# A minibinder against a Bowmanella DUF6484 domain-containing protein

Target, a DUF6484 domain-containing protein from Bowmanella: MLEQANKVQNKRPTDVTVGALVGFSAQGHPLVVFAGNPSQQGLEAKSTVQLETDDIGCHLALLFENGDANKPLIIGRIVSPQPARKEKTDSQSLNVKMDGDTLCLRADQQIELKCGKASITLTKAGKVLIRGAYILSRSSGANRIKGGAIQLN

Starting binder: SELERTARELQEMRREIIRLFAEYEQAGGKEAERIFRKLMRALRRDKRIYKKWERLKEEAARAQ

Backbone model:
């Protein structure tokens, strides 16, 4: 629900307004637009969420401090249900976390790295499965294989 | 200059987006869907213009 000067007061006391991110100020504050925007160039807003340049054009859920249209507060990004963002997320949809010098991949049941007939699979039960038409294990130092049993051909 | 033209384009696009939000609020049914599609296109264009404006700002700063 967008704020209008003459109509806002007839409804619920806490209507949420939908707006959009259109840029950032010189100081890095988000600039938003919405119906009845007092500024024609975008209005600086406080935000409860981290926003970046790639987020420009996204829809935002807005509240207004003390009902003041000059004091927008971003309370969330409105996630599009459209596959277009999903397509980009699919190419970037790995659940990946970087922590200093470490890349951590996590899943509750299974992780699979697969390319054609080659794969590496980690399972919740503790299996590590390596499959391929050709497997090479090479090291300049020791190449150790230890287990309760080792089966070769 | 191209920087100034791009800044004016950005301002004009934002005025259009604000107007589209107001129209969307008052619309229903198929009209609201049409306005929403216009709004999405305008927001995508705004993003492109903003990125161009940022690049031109950086180029102008380095030319000093």
């Amino acid at each position: 629900m967008l704020e209008q000067a003459n109509k806002v007061q007839n409804k619920r006391p806490t209507d949420v307004t939908v707006g959009a991110l259109v840029g950032f100020s010189a100081q890095g504050h988000p600039l938003v637009v919405f119906a009845g925007n007092p500024s024609q160039q975008g209005l600086e807003a406080k935000s409860t969420v981290q926003l970046e340049t790639d987020d420009i054009g996204c829809h935002l859920a807005l509240l207004f401090e003390n009902g003041d249209a000059n004091k927008p507060l971003i309370i969330g990004r409105i996630v599009s249900p459209q596959p277009a963002r999903k397509e980009k997320t699919d190419s970037q949809s790995l659940n990946v976390k970087m922590d200093g010098d470490t890349l951590c991949l996590r899943a509750d049941q299974q992780i699979e790295l697969k390319c054609g007939k080659a794969s590496i699979t980690l399972t919740k039960a503790g299996k590590v499965l390596i499959r391929g038409a050709y497997i090479l294990s090479r090291s300049s130092g020791a190449n150790r294989i230890k287990g309760g049993a080792i089966q070769l051909n | 200059s191209e920087l100034e033209r791009t800044a004016r384009e950005l301002q004009e696009m934002r005025r259009e987006i604000i107007r589209l939000f107001a129209e969307y609020e008052q619309a229903g049914g198929k009209e609201a869907e049409r306005i929403f599609r216009k709004l999405m296109r305008a927001l995508r264009r705004d993003k492109r213009i903003y990125k161009k404006w940022e690049r031109l700002k950086e180029e102008a700063a380095r030319a000093q």

All structures and effects of sequence changes described here were predicted by computation, and none was measured.

1. Consider R14W+I49T, which was predicted to improve binding over the starting design. In the binder's first helix, Arg14 had hydrogen-bonded to the backbone of target Val22 and Gln41. Trp14 gave up those bonds and packed against target Val22, Leu31 and Gly42, while binder Ile18 gained a contact with target Gln41. A broad indole ring plausibly suited this largely nonpolar patch. Position 49, in the second helix, had no lasting target contact as either Ile or Thr, so the tryptophan was the likelier cause, though it was not tested alone. This mutant became the reference, the design on which further edits were made.

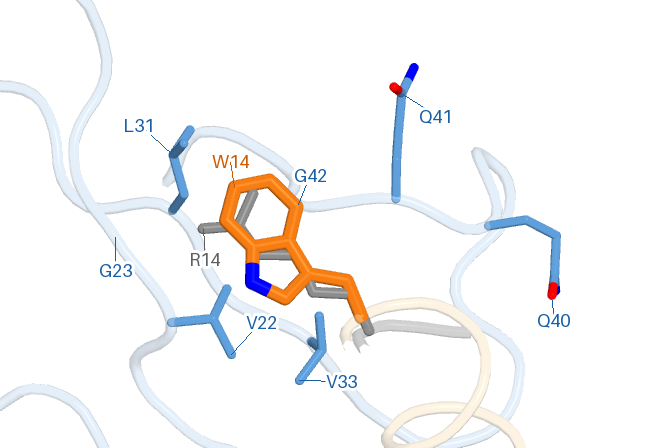
R14W beside target Val22, Leu31, Gln41 and Gly42, with the old side chain in gray, the new one in orange and target residues in blue. Only one of the repeated predictions is pictured each time, with dashes for its possible hydrogen bonds; the text goes by what most predictions agree on, which may be fewer bonds.

2. The predicted affinity of I17Y+F21L+E25D+F36Y came out far behind that of the reference. Binder Phe21 had covered target Val18 to Ala20, Val33 to Ala35 and His59, while binder Ile17, Glu25 and Phe36 had rested on target Val33, Ala35 and His59, respectively. The mutant could not be placed reliably on the target, so its contacts were unknown. Shrinking the central ring while adding bulk and hydroxyl groups nearby may have spoiled the fit.

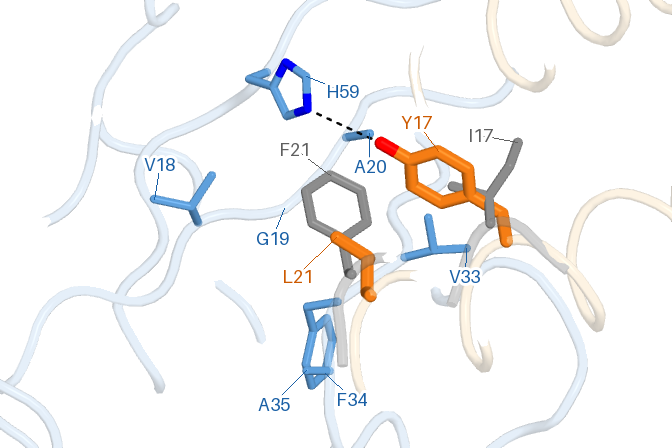
F21L and I17Y near target Val18 to Ala20, Val33 to Ala35 and His59.

3. Mutant F21M+D46T+Y50W showed a computed gain in affinity. Binder Met21 retained the phenylalanine's contacts with target Gly19, Ala20 and Val33 to Ala35, but no longer reached Val18 or His59. Its flexible chain may have conformed well to these small residues and their neighbors. In the second helix, Thr46 lay against target Val22 as Asp46 had, but without placing a charge beside a nonpolar group. Trp50 exchanged the tyrosine's hydrogen bond to the backbone of target Phe24 for packing against that residue, and still met Gly23 and Ile56. Binder Trp14 also acquired a hydrogen bond to the backbone of target Val22. The edits shared the credit, and all were carried into the new reference.

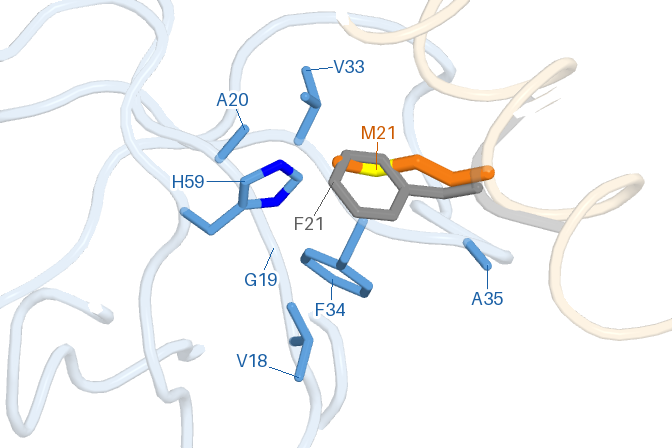
F21M against target Val18 to Ala20, Val33 to Ala35 and His59.

4. For W14E+M21F+K30A+E33R, modelled binding was weaker than that of the reference. Binder Glu14 touched target Val22 and Val33 and hydrogen-bonded to the backbone of Gly42, but lacked the tryptophan's bond to Val22 and its packing on Leu31 and Gln41. The restored Phe21 regained target Val18 and His59 and lost Val33, while binder positions 30 and 33 stayed clear of the target. Replacing an indole with a carboxylate among nonpolar residues was a plausible cost, although the return to phenylalanine may also have contributed.

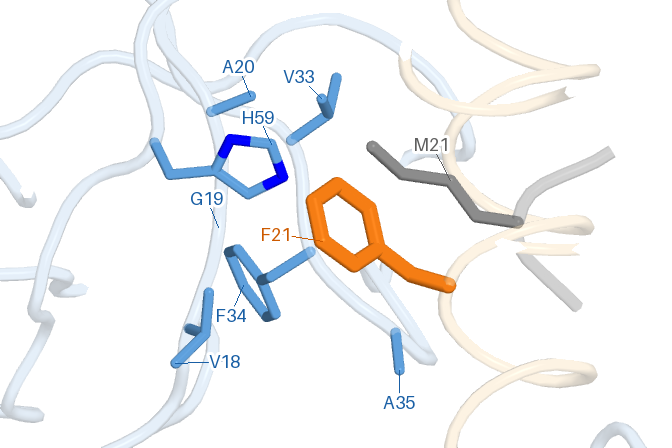
M21F with target Val18 to Ala20, Val33 to Ala35 and His59.

5. With L43I+K51L, the binder was expected to bind far worse. Both edits lay in its second helix, where Leu43 had fitted against target Ala20 and Gly57, and Lys51 had touched target Thr53 and formed a salt bridge with Asp54. No dependable bound arrangement emerged. Leucine could not sustain the salt bridge, and isoleucine, which branches close to the backbone, may have fitted poorly against such small residues.

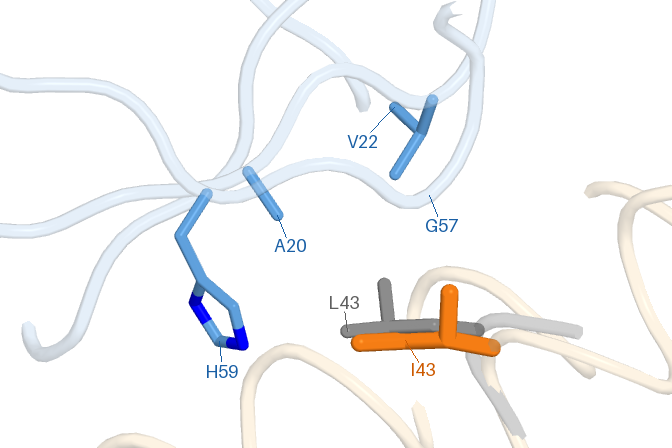
L43I overlaid on the earlier design's pose, near target Ala20, Val22, Gly57 and His59.

6. Consider I17W+I18S, which greatly worsened predicted binding. The binder's adjacent isoleucines had both packed on target Val33, with Ile18 extending to the loop residues Asn37, Gln40 and Gln41. The position of the mutant on the target was uncertain. Tryptophan may have crowded the valine, while the small, polar serine would have removed much of its nonpolar cover.

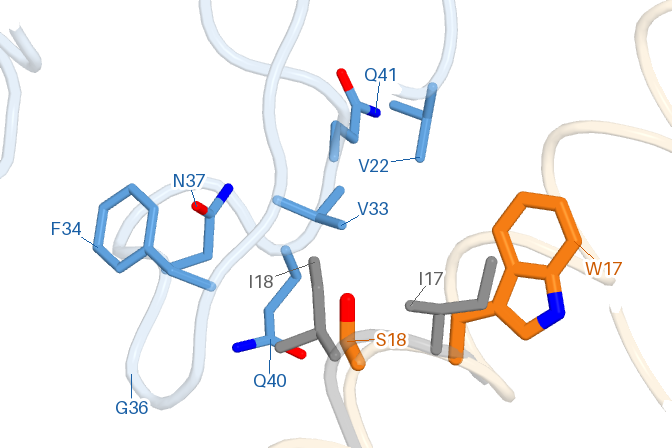
I18S and I17W superposed on the earlier pose, beside target Val33, Asn37, Gln40 and Gln41.

7. The computed affinity of I18E+F36H+K47P+K51E fell far below that of the reference, and no trustworthy complex was obtained. Binder Lys47 had hydrogen-bonded to the backbone of target Asp54 and packed against Asp54 and Ile56. Proline would have removed that side-chain bond and probably distorted the helix. Binder Glu51 would have set one acid against another at target Asp54, and Glu18 would have brought a charge to target Val33. Binder Phe36 had only grazed target His59, so its replacement seemed the mildest of several possible causes.

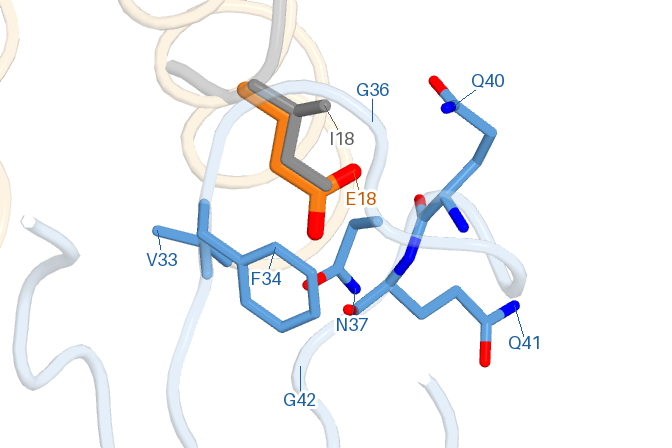
I18E placed on the earlier pose, among target Val33, Asn37, Gln40 and Gln41.

8. Mutant R15F+M21Q+E25D showed a large loss in predicted affinity. In the binder's first helix, Arg15 had leaned on target Gln40, and Glu25 had made only glancing contact with target Ala35. The mutant's binding mode was unresolved. Glutamine is close to methionine in length, but at position 21 its amide would have faced the nonpolar surface around target Ala20 and Val33, where shedding water is likely to be costly.

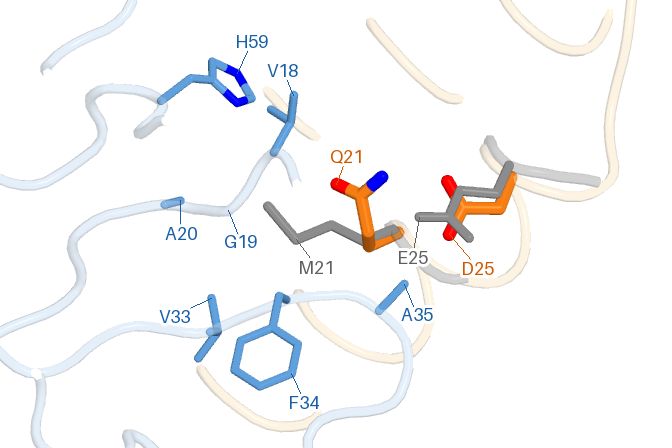
M21Q and E25D overlaid on the earlier pose, near target Gly19, Ala20 and Val33 to Ala35.

9. For A7M+E12R+Y24H+E33R, modelled binding was stronger than that of the reference. None of these binder positions touched the target consistently before or after, so the contacts did not explain the gain. The edits made the binder more positive and might have altered how its helices sat together, but either explanation was conjecture. E33R had also appeared in the weaker mutant 4, leaving its own effect unclear. This mutant became the reference.

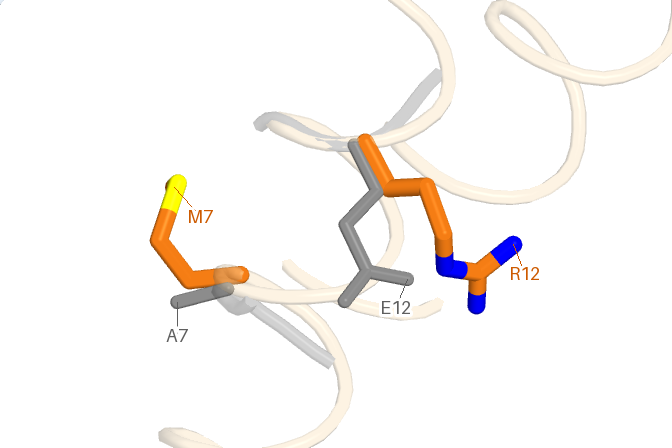
A7M and E12R, with no target residue near enough to be drawn.

10. With K47Y+K51N, the binder was predicted to bind far worse. Its two lysines, one helical turn apart, had engaged the backbone and the carboxylate of target Asp54. The model found no convincing placement for the mutant. Tyrosine and asparagine can both donate hydrogen bonds, but neither offers lysine's flexible reach or positive charge, which this acidic site appeared to favor.

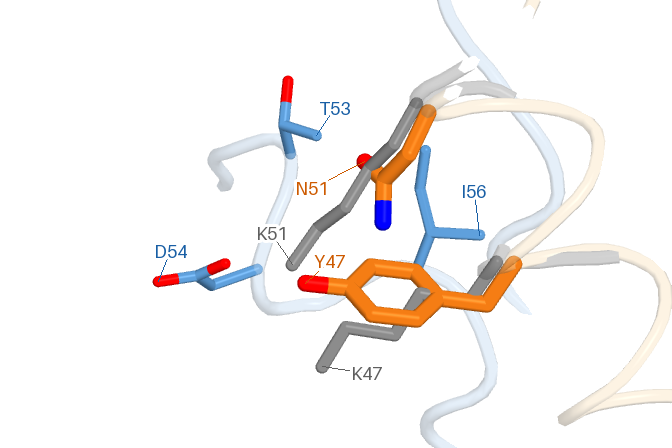
K47Y and K51N superposed on the earlier pose, facing target Thr53, Asp54 and Ile56.

11. Consider I17L+I18L+E25M+W50D, which sharply reduced computed binding and left the complex ill defined. The leucines preserved the nonpolar character of the binder's isoleucine pair at target Val33 but changed its shape, and Met25 replaced a marginal contact with target Ala35. W50D was the most drastic edit chemically, putting a short acid where an indole had covered target Gly23, Phe24 and Ile56. It was a natural suspect, although the leucines could not be cleared.

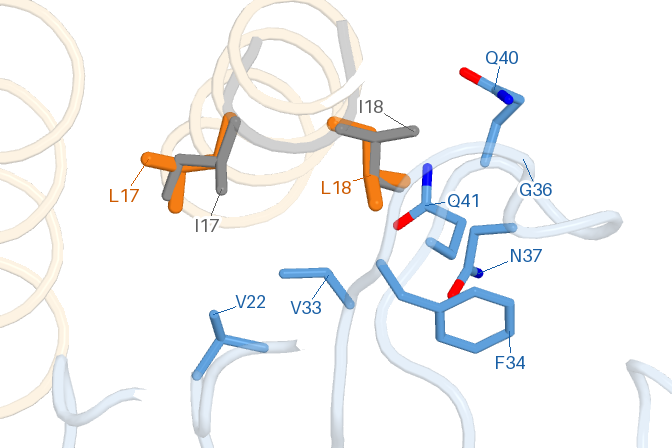
I18L and I17L placed on the earlier pose, near target Val22, Val33, Asn37 and Gln40.

12. The predicted affinity of I18V+M21I came out far behind that of the reference. Binder Val18 kept the isoleucine's partners, target Val33, Asn37 and Gln40, though with a smaller side chain. Binder Ile21 still met target Val33 to Ala35 but lost Gly19 and Ala20, which both methionine and phenylalanine had reached. This suggested that nonpolar character was not enough at position 21, and that the side chain also had to extend to the neighboring strand.

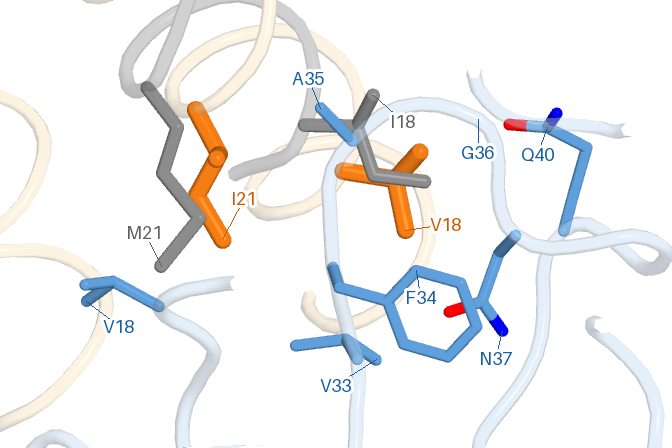
I18V and M21I against target Val33 to Ala35, Asn37 and Gln40.

13. Mutant L43M+K51F showed a loss in computed affinity. Binder Met43 kept target Ala20 and Gly57 and extended to Cys58 and His59. Binder Phe51 still touched target Thr53 but could not form the salt bridge with Asp54, which binder Lys47 took up instead. Binder Thr46 also lost contact with target Val22. The wider reach of methionine and the substitute salt bridge apparently did not make up for these losses.

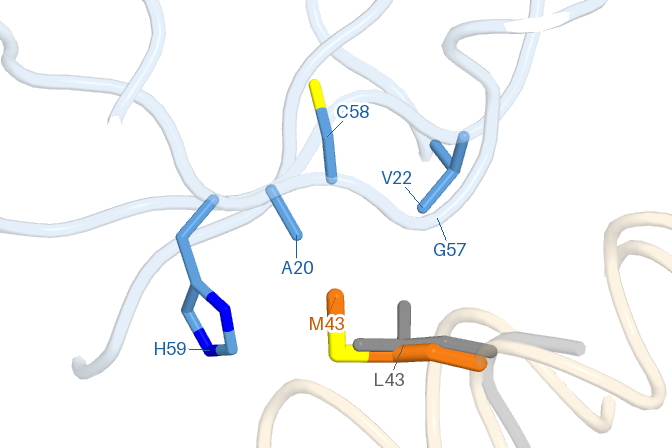
L43M beside target Ala20, Val22, Gly57, Cys58 and His59.

14. For Q11F+E54I, modelled binding was weaker than that of the reference. Binder Gln11 had brushed target Gln41, and binder Glu54 had hydrogen-bonded to target Thr53. Neither replacement made a lasting contact. At these edges of the interface, the nonpolar side chains seemed to forfeit polar interactions without finding a surface to pack against.

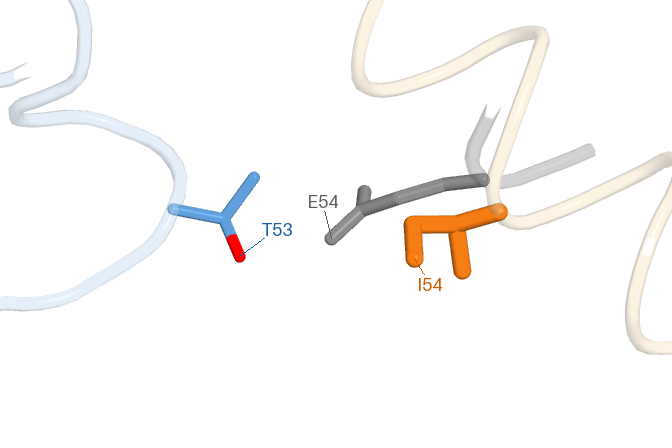
E54I in the binder, near target Thr53.

15. With L39T+K47V, the binder was expected to bind far worse. Binder Thr39 lost the leucine's faint contact with target His59. Binder Val47 still packed on target Ile56 but no longer touched or hydrogen-bonded to Asp54. The effects spread along the helix: Lys51 lost both target Thr53 and its salt bridge with Asp54, and Thr46 lost target Val22. Lys47 may therefore have helped to seat this whole stretch, although two new β-branched residues could also have weakened the helix itself.

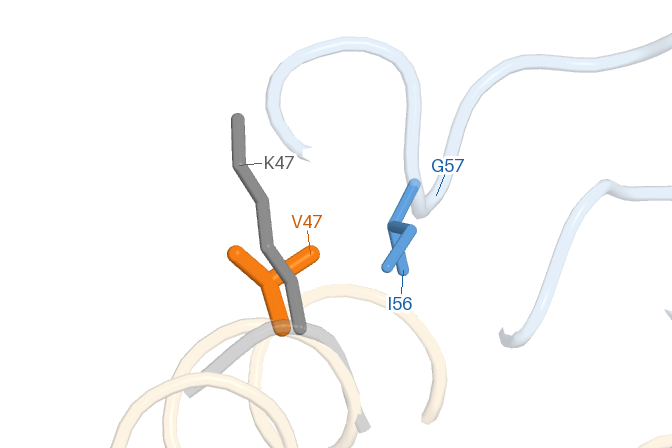
K47V near target Ile56 and Gly57, with the old binder overlaid on the new pose.

16. Consider W14F+M21Y+W50E, which was predicted to weaken binding greatly and gave no reliable picture of the complex. Binder Phe14 lacked the indole NH, the likely donor to the backbone of target Val22. Tyr21 added a hydroxyl to a ring that the site had accommodated as phenylalanine. Glu50, like Asp50 earlier, would have put an acid beside target Phe24 and Ile56. Any of these could have contributed.

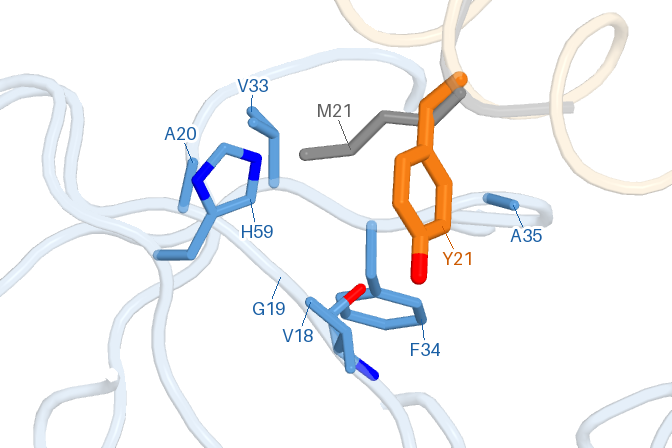
M21Y superposed on the earlier pose, over target Val18 to Ala20, Val33 to Ala35 and His59.

17. The computed affinity of K47L+K51R+E54D came out far behind that of the reference, with no well-defined bound position. Binder Arg51 preserved the positive charge that had paired with target Asp54, and the binder's new aspartate at position 54 was a shorter version of the acid that had bonded to target Thr53. Binder Leu47, however, had no side-chain donor for the backbone of target Asp54. Retaining the charge at position 51 was thus insufficient in this combination, perhaps because the site also depended on Lys47 and on side-chain length.

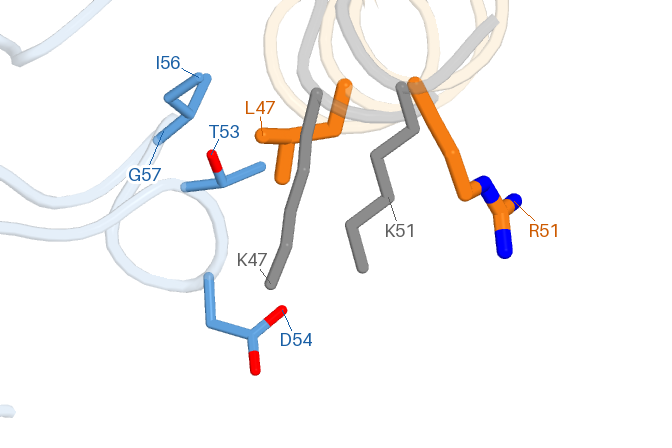
K47L and K51R placed on the earlier pose, near target Thr53, Asp54, Ile56 and Gly57.

The best design overall was mutant 9, which carried A7M+E12R+R14W+F21M+Y24H+E33R+D46T+I49T+Y50W. It was predicted to bind far better than the starting design, and its interface was modelled with confidence.

Final binder: SELERTMRELQRMWREIIRLMAEHEQAGGKEARRIFRKLMRALRRTKRTWKKWERLKEEAARAQ

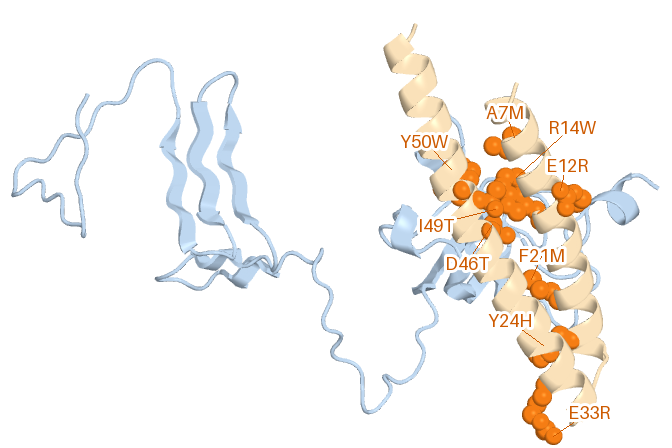
The complete final complex, with the target in pale blue, the binder in pale orange and side chains that differ from the start as orange spheres.

Because edits always came in groups, the preferences at single positions remained inferences. The predictions favored close nonpolar packing over the target's strands. In the binder's first helix, this meant Trp14 to cover and hydrogen-bond to target Val22, Ile17 and Ile18 around target Val33, and Met21 long enough to span from target Gly19 and Ala20 to Val33, Phe34 and Ala35. In the second helix, it meant Leu43 on target Ala20 and Gly57, an uncharged Thr46 on target Val22, and Trp50 over target Gly23, Phe24 and Ile56, with binder Phe36 and Met40 bordering target His59. At the polar edge, the predictions favored binder Lys47 and Lys51 for the backbone and carboxylate of target Asp54, and binder Glu54 for target Thr53. They disfavored mutants with acids at binder positions 14, 18 or 50, polar or shorter branched side chains at 21, altered shapes at 17 and 18, or a replacement for either of those lysines.